A phenylalanine in the middle of a greasy helix is the landmark of this site, flanked by isoleucines, leucines and a tyrosine, with lysines at the edges. The target is a peptidase S24/S26A/S26B/S26C domain-containing protein from Candidatus Magasanikbacteria. All structures and outcomes here came from computation, and none was measured experimentally.

Target sequence: MNREIQKAKIATLFLVYIGLFKRNMVIGDSMDPLLHDGDIVFSKKTLDLQIGDIVIARHPFRKKEIVKQIVKIVGNSLELRGLNKNESEDSGTFGSISKKDVLRVIVAKKYKI

Starting minibinder, 63 residues: MSLDELLERLLDMPPEEVEKVIDAFMPEIRRAIREEYGIEIDDPEEFKRRLLRFIQRVKRERQ

The predicted pose of the binder on its target:
Amino acid sequence: MNREIQKAKIATLFLVYIGLFKRNMVIGDSMDPLLHDGDIVFSKKTLDLQIGDIVIARHPFRKKEIVKQIVKIVGNSLELRGLNKNESEDSGTFGSISKKDVLRVIVAKKYKI
Amino acid sequence: MSLDELLERLLDMPPEEVEKVIDAFMPEIRRAIREEYGIEIDDPEEFKRRLLRFIQRVKRERQ
């Protein structure tokens, strides 16, 4: 259960260096106040998804990636939500998604000085 | 010992000691990665080469 995303450490940077983690920039406000537009995040591929995970997923109907939190898992189906109350696009609008549409899980972020 | 702690110790030791410490502790390094990140290392020799390059790069940057 991640109430807060962990700060990137030397192990995070090593895992990016060897290609097991990826570095991405957050676009948009859907995870405000946990993640802000422009934040640098680090992610990994995983088959073990849990409620509370912050994921990068394929949008089910558009050719774009989204960043949301898993709030429900039923078999192979996931419900995603943003943290920002003003965000309108999540499973309430596009429905559940398949686990195979989850690309990566965010595991750390770079904290600003 | 966590992966962070292992890496920081490698960064703090003299460069000539790093490779033999990696060789001696490879099973512990692989265990830490498996336990902390759920990742299995399939090619230990390539992993070692990448770890050495990473340590060398970071040591250079810290100088």

That landmark is target Phe14. Each round edited the parent sequence, meaning the best binder so far, and was compared with it. Edited residues always belong to the binder, and the partners they touch to the target.

Round 1 combined Leu3Trp in helix 1 with Phe47Leu in helix 3. Leu3 had rested on target Ala11, and Phe47 on Phe14 and Ile18. The variant ranked worse. Trp3 reached Phe14 as well, but binder Leu7 lost that contact and Leu47 missed Ile18. The bulky indole may have disturbed its neighbor's packing.

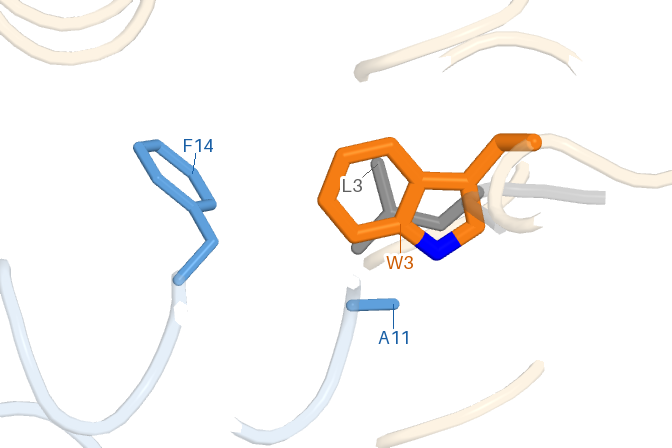
Leu3Trp beside target Ala11 and Phe14, with the old side chain gray, the new one orange and target residues blue. The close-ups each come from a single predicted structure, whose polar contacts are dashed; the text counts only contacts that most of the models share.

Round 2 paired Leu3Tyr with Leu7Ser, whose leucine had lain against target Ile10, Ala11 and Phe14. Predicted binding was far weaker, and no reliable pose emerged. A small polar serine would probably leave that greasy surface uncovered, though the tyrosine may share the blame.

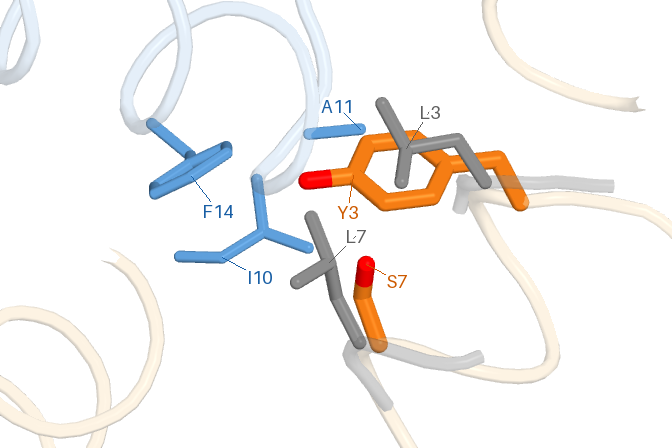
Leu7Ser and Leu3Tyr with target Ile10, Ala11 and Phe14.

Round 3 made Arg53Gln and Phe54Asp in helix 3. Arg53 had only grazed target Tyr17, while Phe54 nestled among Ile10, Leu13, Phe14 and Tyr17. The pair underperformed badly in silico and could not be placed confidently. Burying a carboxylate among hydrophobic side chains is the likelier cost.

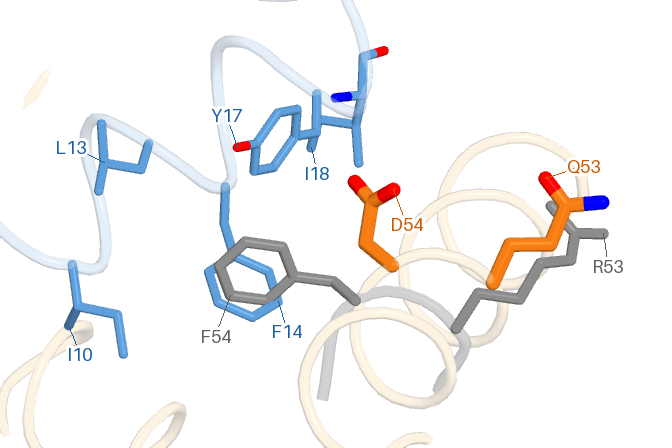
Phe54Asp and Arg53Gln with target Ile10, Leu13, Phe14, Tyr17 and Ile18.

Round 4 tried Leu3Tyr with Leu11Glu, replacing helix 1 contacts to target Ala11 and Ile10, respectively. It ranked far worse, leaving the binding geometry uncertain. Glutamate seems a poor partner for isoleucine, but again the tyrosine's effect could not be separated.

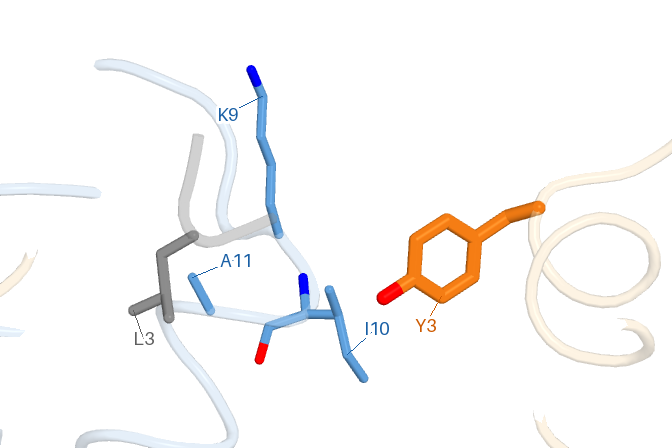
Leu3Tyr, overlaid on the earlier design's pose, with target Lys9, Ile10 and Ala11.

In round 5, Leu11Gly and Phe54Leu changed two residues that both touched target Ile10. The combination was computed to be highly unfavorable and gave no dependable pose. Glycine removes the side chain and tends to loosen helices, while leucine may underfill the space left by the ring.

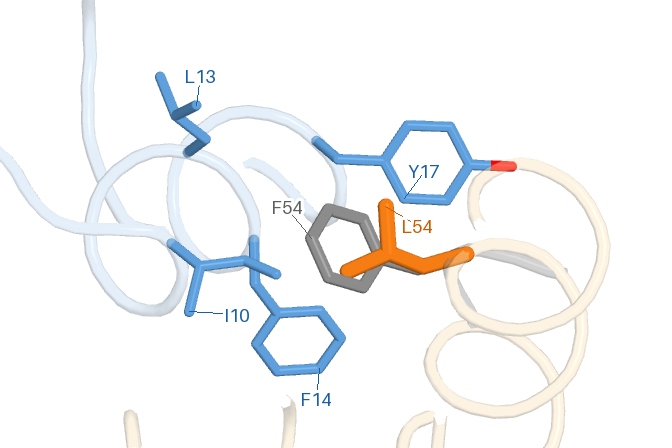
Phe54Leu with target Ile10, Leu13, Phe14 and Tyr17.

Round 6 joined Phe54Arg to Arg62Leu, near the binder's C-terminus, where the arginine had merely brushed target Ile10. Predicted binding was much weaker, without a trustworthy complex. With position 62 so peripheral, trading the aromatic ring for a charge was the more plausible cause.

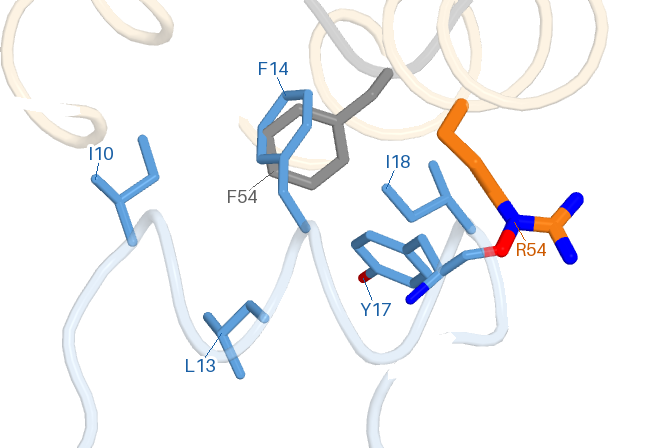
Phe54Arg with target Ile10, Leu13, Phe14, Tyr17 and Ile18.

Round 7 brought Leu3Phe and Glu8Met to helix 1, where the old residues had touched target Ala11 and Ile10, respectively. The ranking hardly moved. Phe3 added Phe14, but Met8 found no stable partner, and binder Leu7 and Val58 lost Phe14 and Ile10, respectively. Gains and losses may have cancelled.

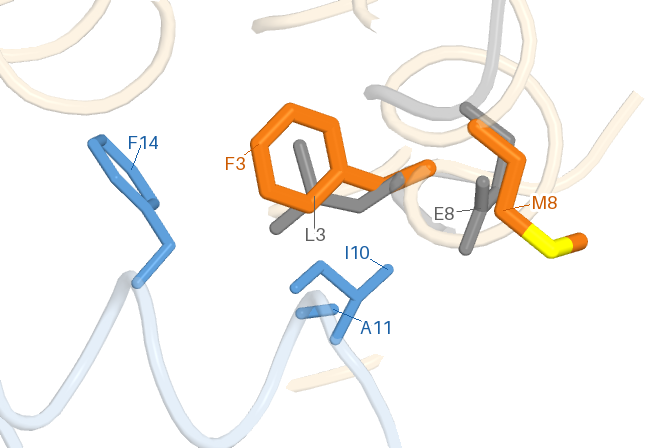
Leu3Phe and Glu8Met with target Ile10, Ala11 and Phe14.

Round 8 tested Arg50Met and Arg62Phe in helix 3. Arg50 had leaned on target Ile18 and hydrogen-bonded to its backbone, while Arg62 skimmed Ile10. This variant underperformed in silico. Met50 kept the packing without the bond, Phe62 made no lasting contact, and binder Glu8 and Val58 slipped off Ile10. Either loss could have contributed.

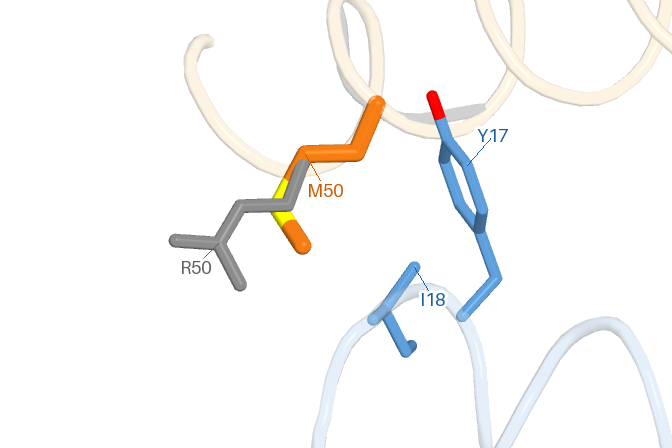
Arg50Met with target Tyr17 and Ile18.

Round 9 coupled Glu8Val with Tyr37Met in helix 2. Glu8 had touched target Ile10, and Tyr37 had covered Leu15 and Phe21. The result was computed to be unfavorable. Val8 let go of Ile10, yet Met37 kept both partners and added Leu20 and Lys44. The contacts did not clearly explain the decline, though valine is a poor helix former.

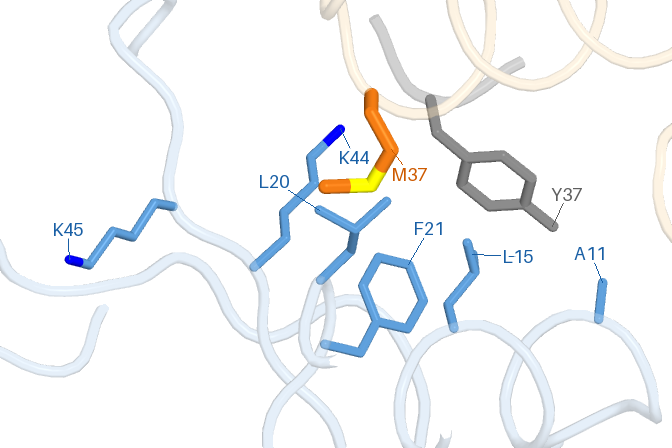
Tyr37Met with target Ala11, Leu15, Leu20, Phe21, Lys44 and Lys45.

Round 10 introduced Phe47Met and Arg50Phe, replacing two residues that had met target Ile18. Predicted binding was essentially unchanged. Met47 held only Phe14, while Phe50 lay against Tyr17 and Ile18. Aromatic packing perhaps made up for the arginine's hydrogen bond.

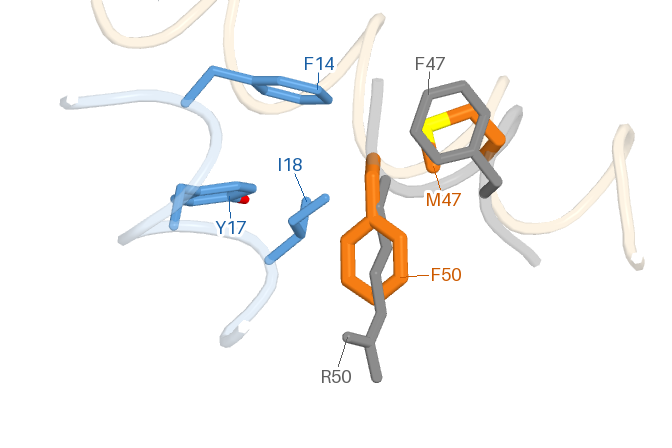
Arg50Phe and Phe47Met with target Phe14, Tyr17 and Ile18.

Round 11 made Tyr37His and Arg53Glu, at residues that had covered target Leu15 and Phe21 and grazed Tyr17, respectively. It ranked better and became the parent sequence. His37 kept the tyrosine's partners. Glu53 packed against Tyr17 and hydrogen-bonded to it, and binder Arg50 gained packing and a backbone bond there too. A carboxylate suits a tyrosine hydroxyl, so this cluster plausibly helped, although neither edit was tested alone.

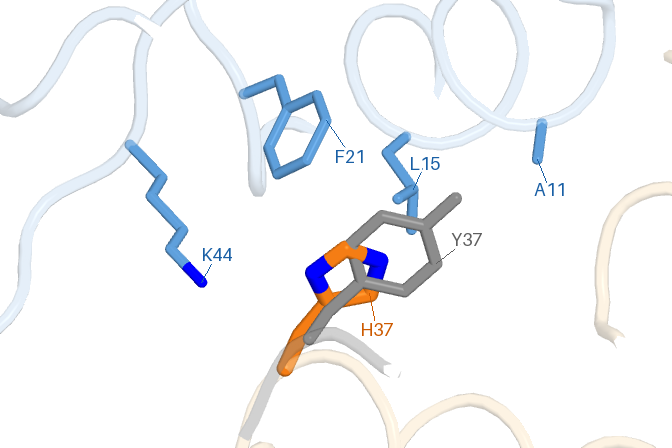
Tyr37His with target Ala11, Leu15, Phe21 and Lys44.

Round 12 applied Ile39Val, in a loop touching target Leu20, and Arg57Asp, on helix 3 at the fringe of Tyr17. It came out level with the parent sequence. Val39 still met Leu20 and Asp57 stayed marginal, while binder Glu53 lost its packing on Tyr17. A smaller hydrophobe apparently sufficed in the loop.

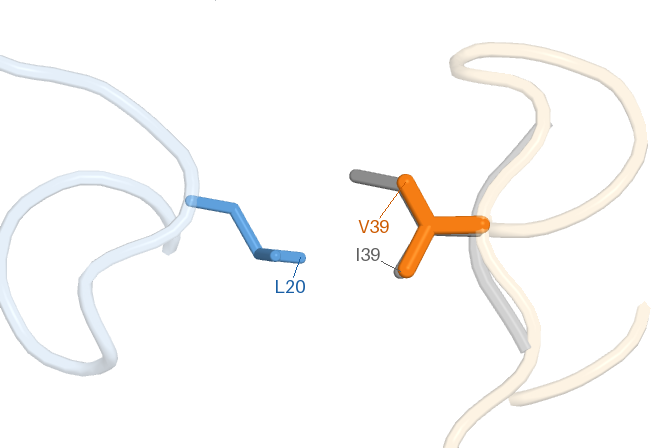
Ile39Val with target Leu20.

Round 13 combined Asp4Asn and His37Gly. Asp4, in helix 1, had touched target Lys9 and Ala11 and hydrogen-bonded to the backbone of Ile10 and Ala11, while His37 lay on Leu15 and Phe21. The computed effect was neutral. Asn4 preserved those interactions, suggesting that the charge was dispensable. Gly37 made only glancing contacts and binder Glu53 packed less on Tyr17. Perhaps in compensation, binder Ile33 reached Phe14 and the backbone of binder Glu36 bonded to Lys44.

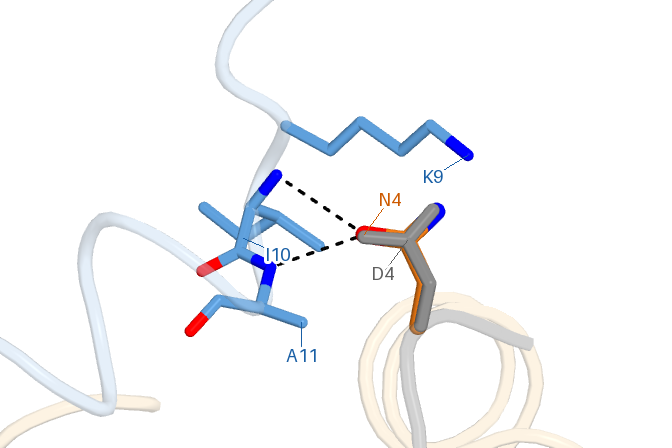
Asp4Asn with target Lys9, Ile10 and Ala11.

Round 14 tried Glu36Gln in helix 2, where the glutamate had brushed target Lys44, and Ile39Leu beside Leu20. Predicted binding stayed about the same. Both conservative replacements kept the old contacts, and binder Ile33 picked up Leu15, evidently to little effect.

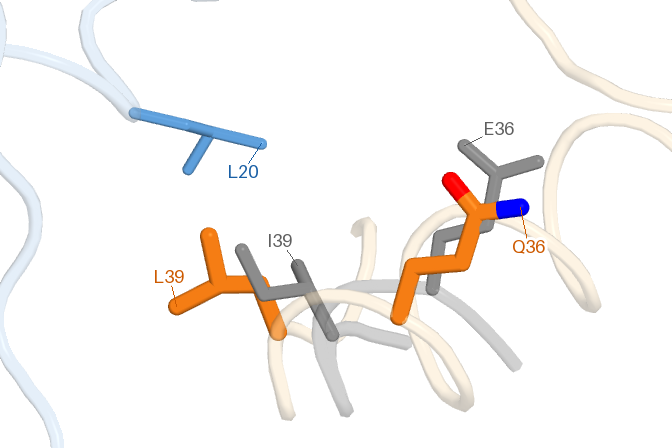
Ile39Leu and Glu36Gln with target Leu20.

Round 15 paired Glu8Asp with Glu53Lys, changing a contact with target Ile10 and the hydrogen bond to Tyr17. The variant ranked alongside the parent sequence. Both new side chains drew away from their partners, and binder Arg50 shifted its backbone bond from Tyr17 to Ile18. So the Tyr17 cluster looked optional, which weakens it as the explanation for round 11.

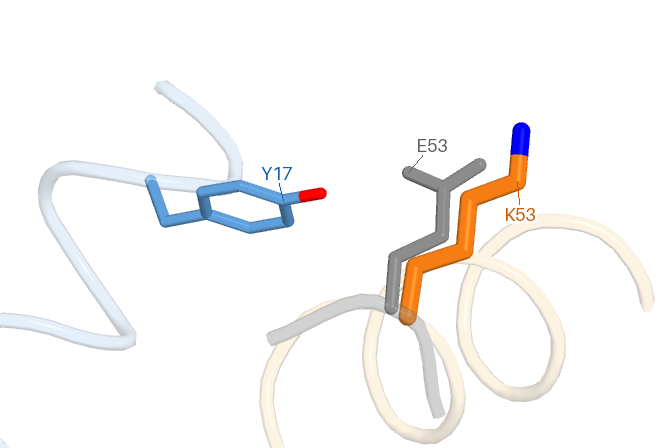
Glu53Lys with target Tyr17.

Round 16 made His37Tyr, beside target Leu15 and Phe21, and Phe54Ile, in the hollow formed by Ile10, Leu13, Phe14 and Tyr17. It underperformed by a wide margin in silico. Tyr37 kept its partners and added a backbone bond to Lys44. Ile54 lost Ile10 and Leu13, and binder Leu7 and Glu8 also left Ile10, despite new contacts elsewhere. Since the starting design had accommodated Tyr37, the shorter, branched isoleucine was the stronger suspect.

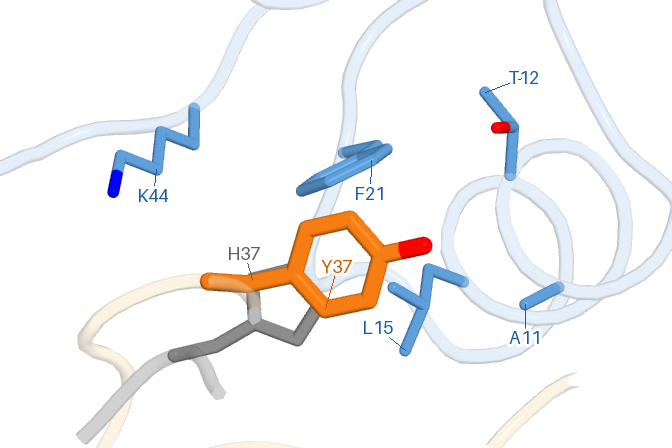
His37Tyr with target Ala11, Thr12, Leu15, Phe21 and Lys44.

Round 17 combined Ile39Leu with Phe47Ala. Ile39 had touched target Leu20, and Phe47 had rested on Phe14 and Ile18. Predicted binding was stronger, and both edits were kept. Ala47 had no persistent contact, but Leu39 now spanned Leu20, Phe21 and Lys44. Binder Ile33 gained Leu15 and Leu20, and Asp4 gained Ile10, while His37 released Leu15. Because Ile39Leu had appeared in the neutral round 14, removing the ring may have let helix 2 and the loop settle closer.

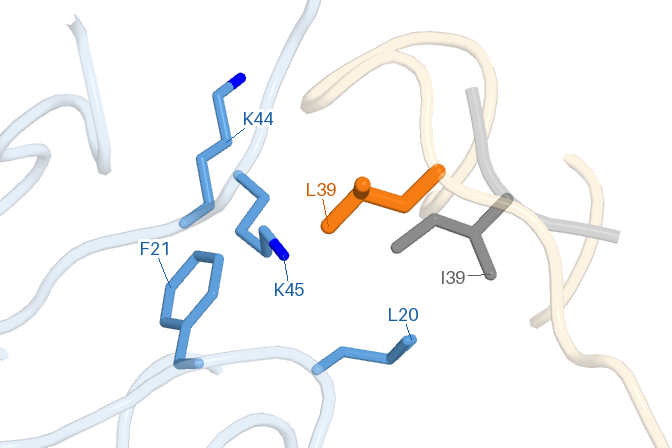
Ile39Leu with target Leu20, Phe21, Lys44 and Lys45.

That variant was the best overall, carrying Tyr37His, Ile39Leu, Phe47Ala and Arg53Glu. It ranked far better than the start, with a confidently predicted interface.

Final sequence: MSLDELLERLLDMPPEEVEKVIDAFMPEIRRAIREEHGLEIDDPEEAKRRLLEFIQRVKRERQ

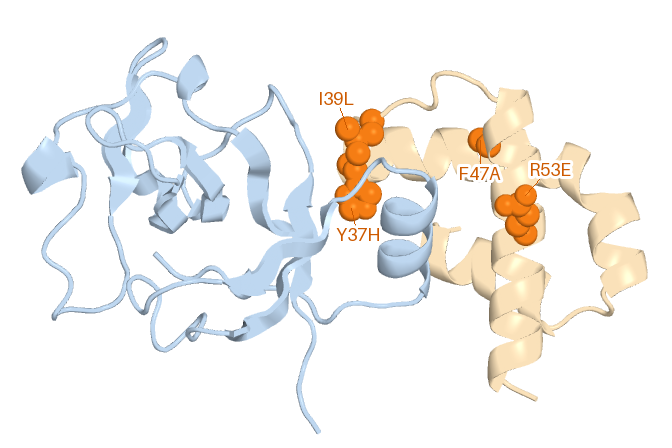
The final complex, with the target pale blue, the binder pale orange and side chains that differ from the start as orange spheres.

For this target, the predictions favored hydrophobic coverage of the exposed helix, above all a phenylalanine at binder position 54 against target Ile10, Leu13, Phe14 and Tyr17. Every variant replacing it ranked far worse, though each carried another edit. They also favored keeping binder Leu7 and Leu11 over target Ile10, and a hydrogen-bonding Asp or Asn at position 4. Binder Leu51 and Val58 added packing but were never varied.

Toward target Leu15, Leu20 and Phe21, the preferred arrangement had aliphatic side chains at binder positions 33 and 39, histidine at 37 and a small alanine at 47. Around target Tyr17 and Ile18, Arg or Phe at binder position 50 and Glu or Lys at 53 were tolerated. The predictions argued against charged or aliphatic replacements at 54, polar residues or glycine in place of the leucines at 7 and 11, and, less certainly, Tyr or Trp at 3.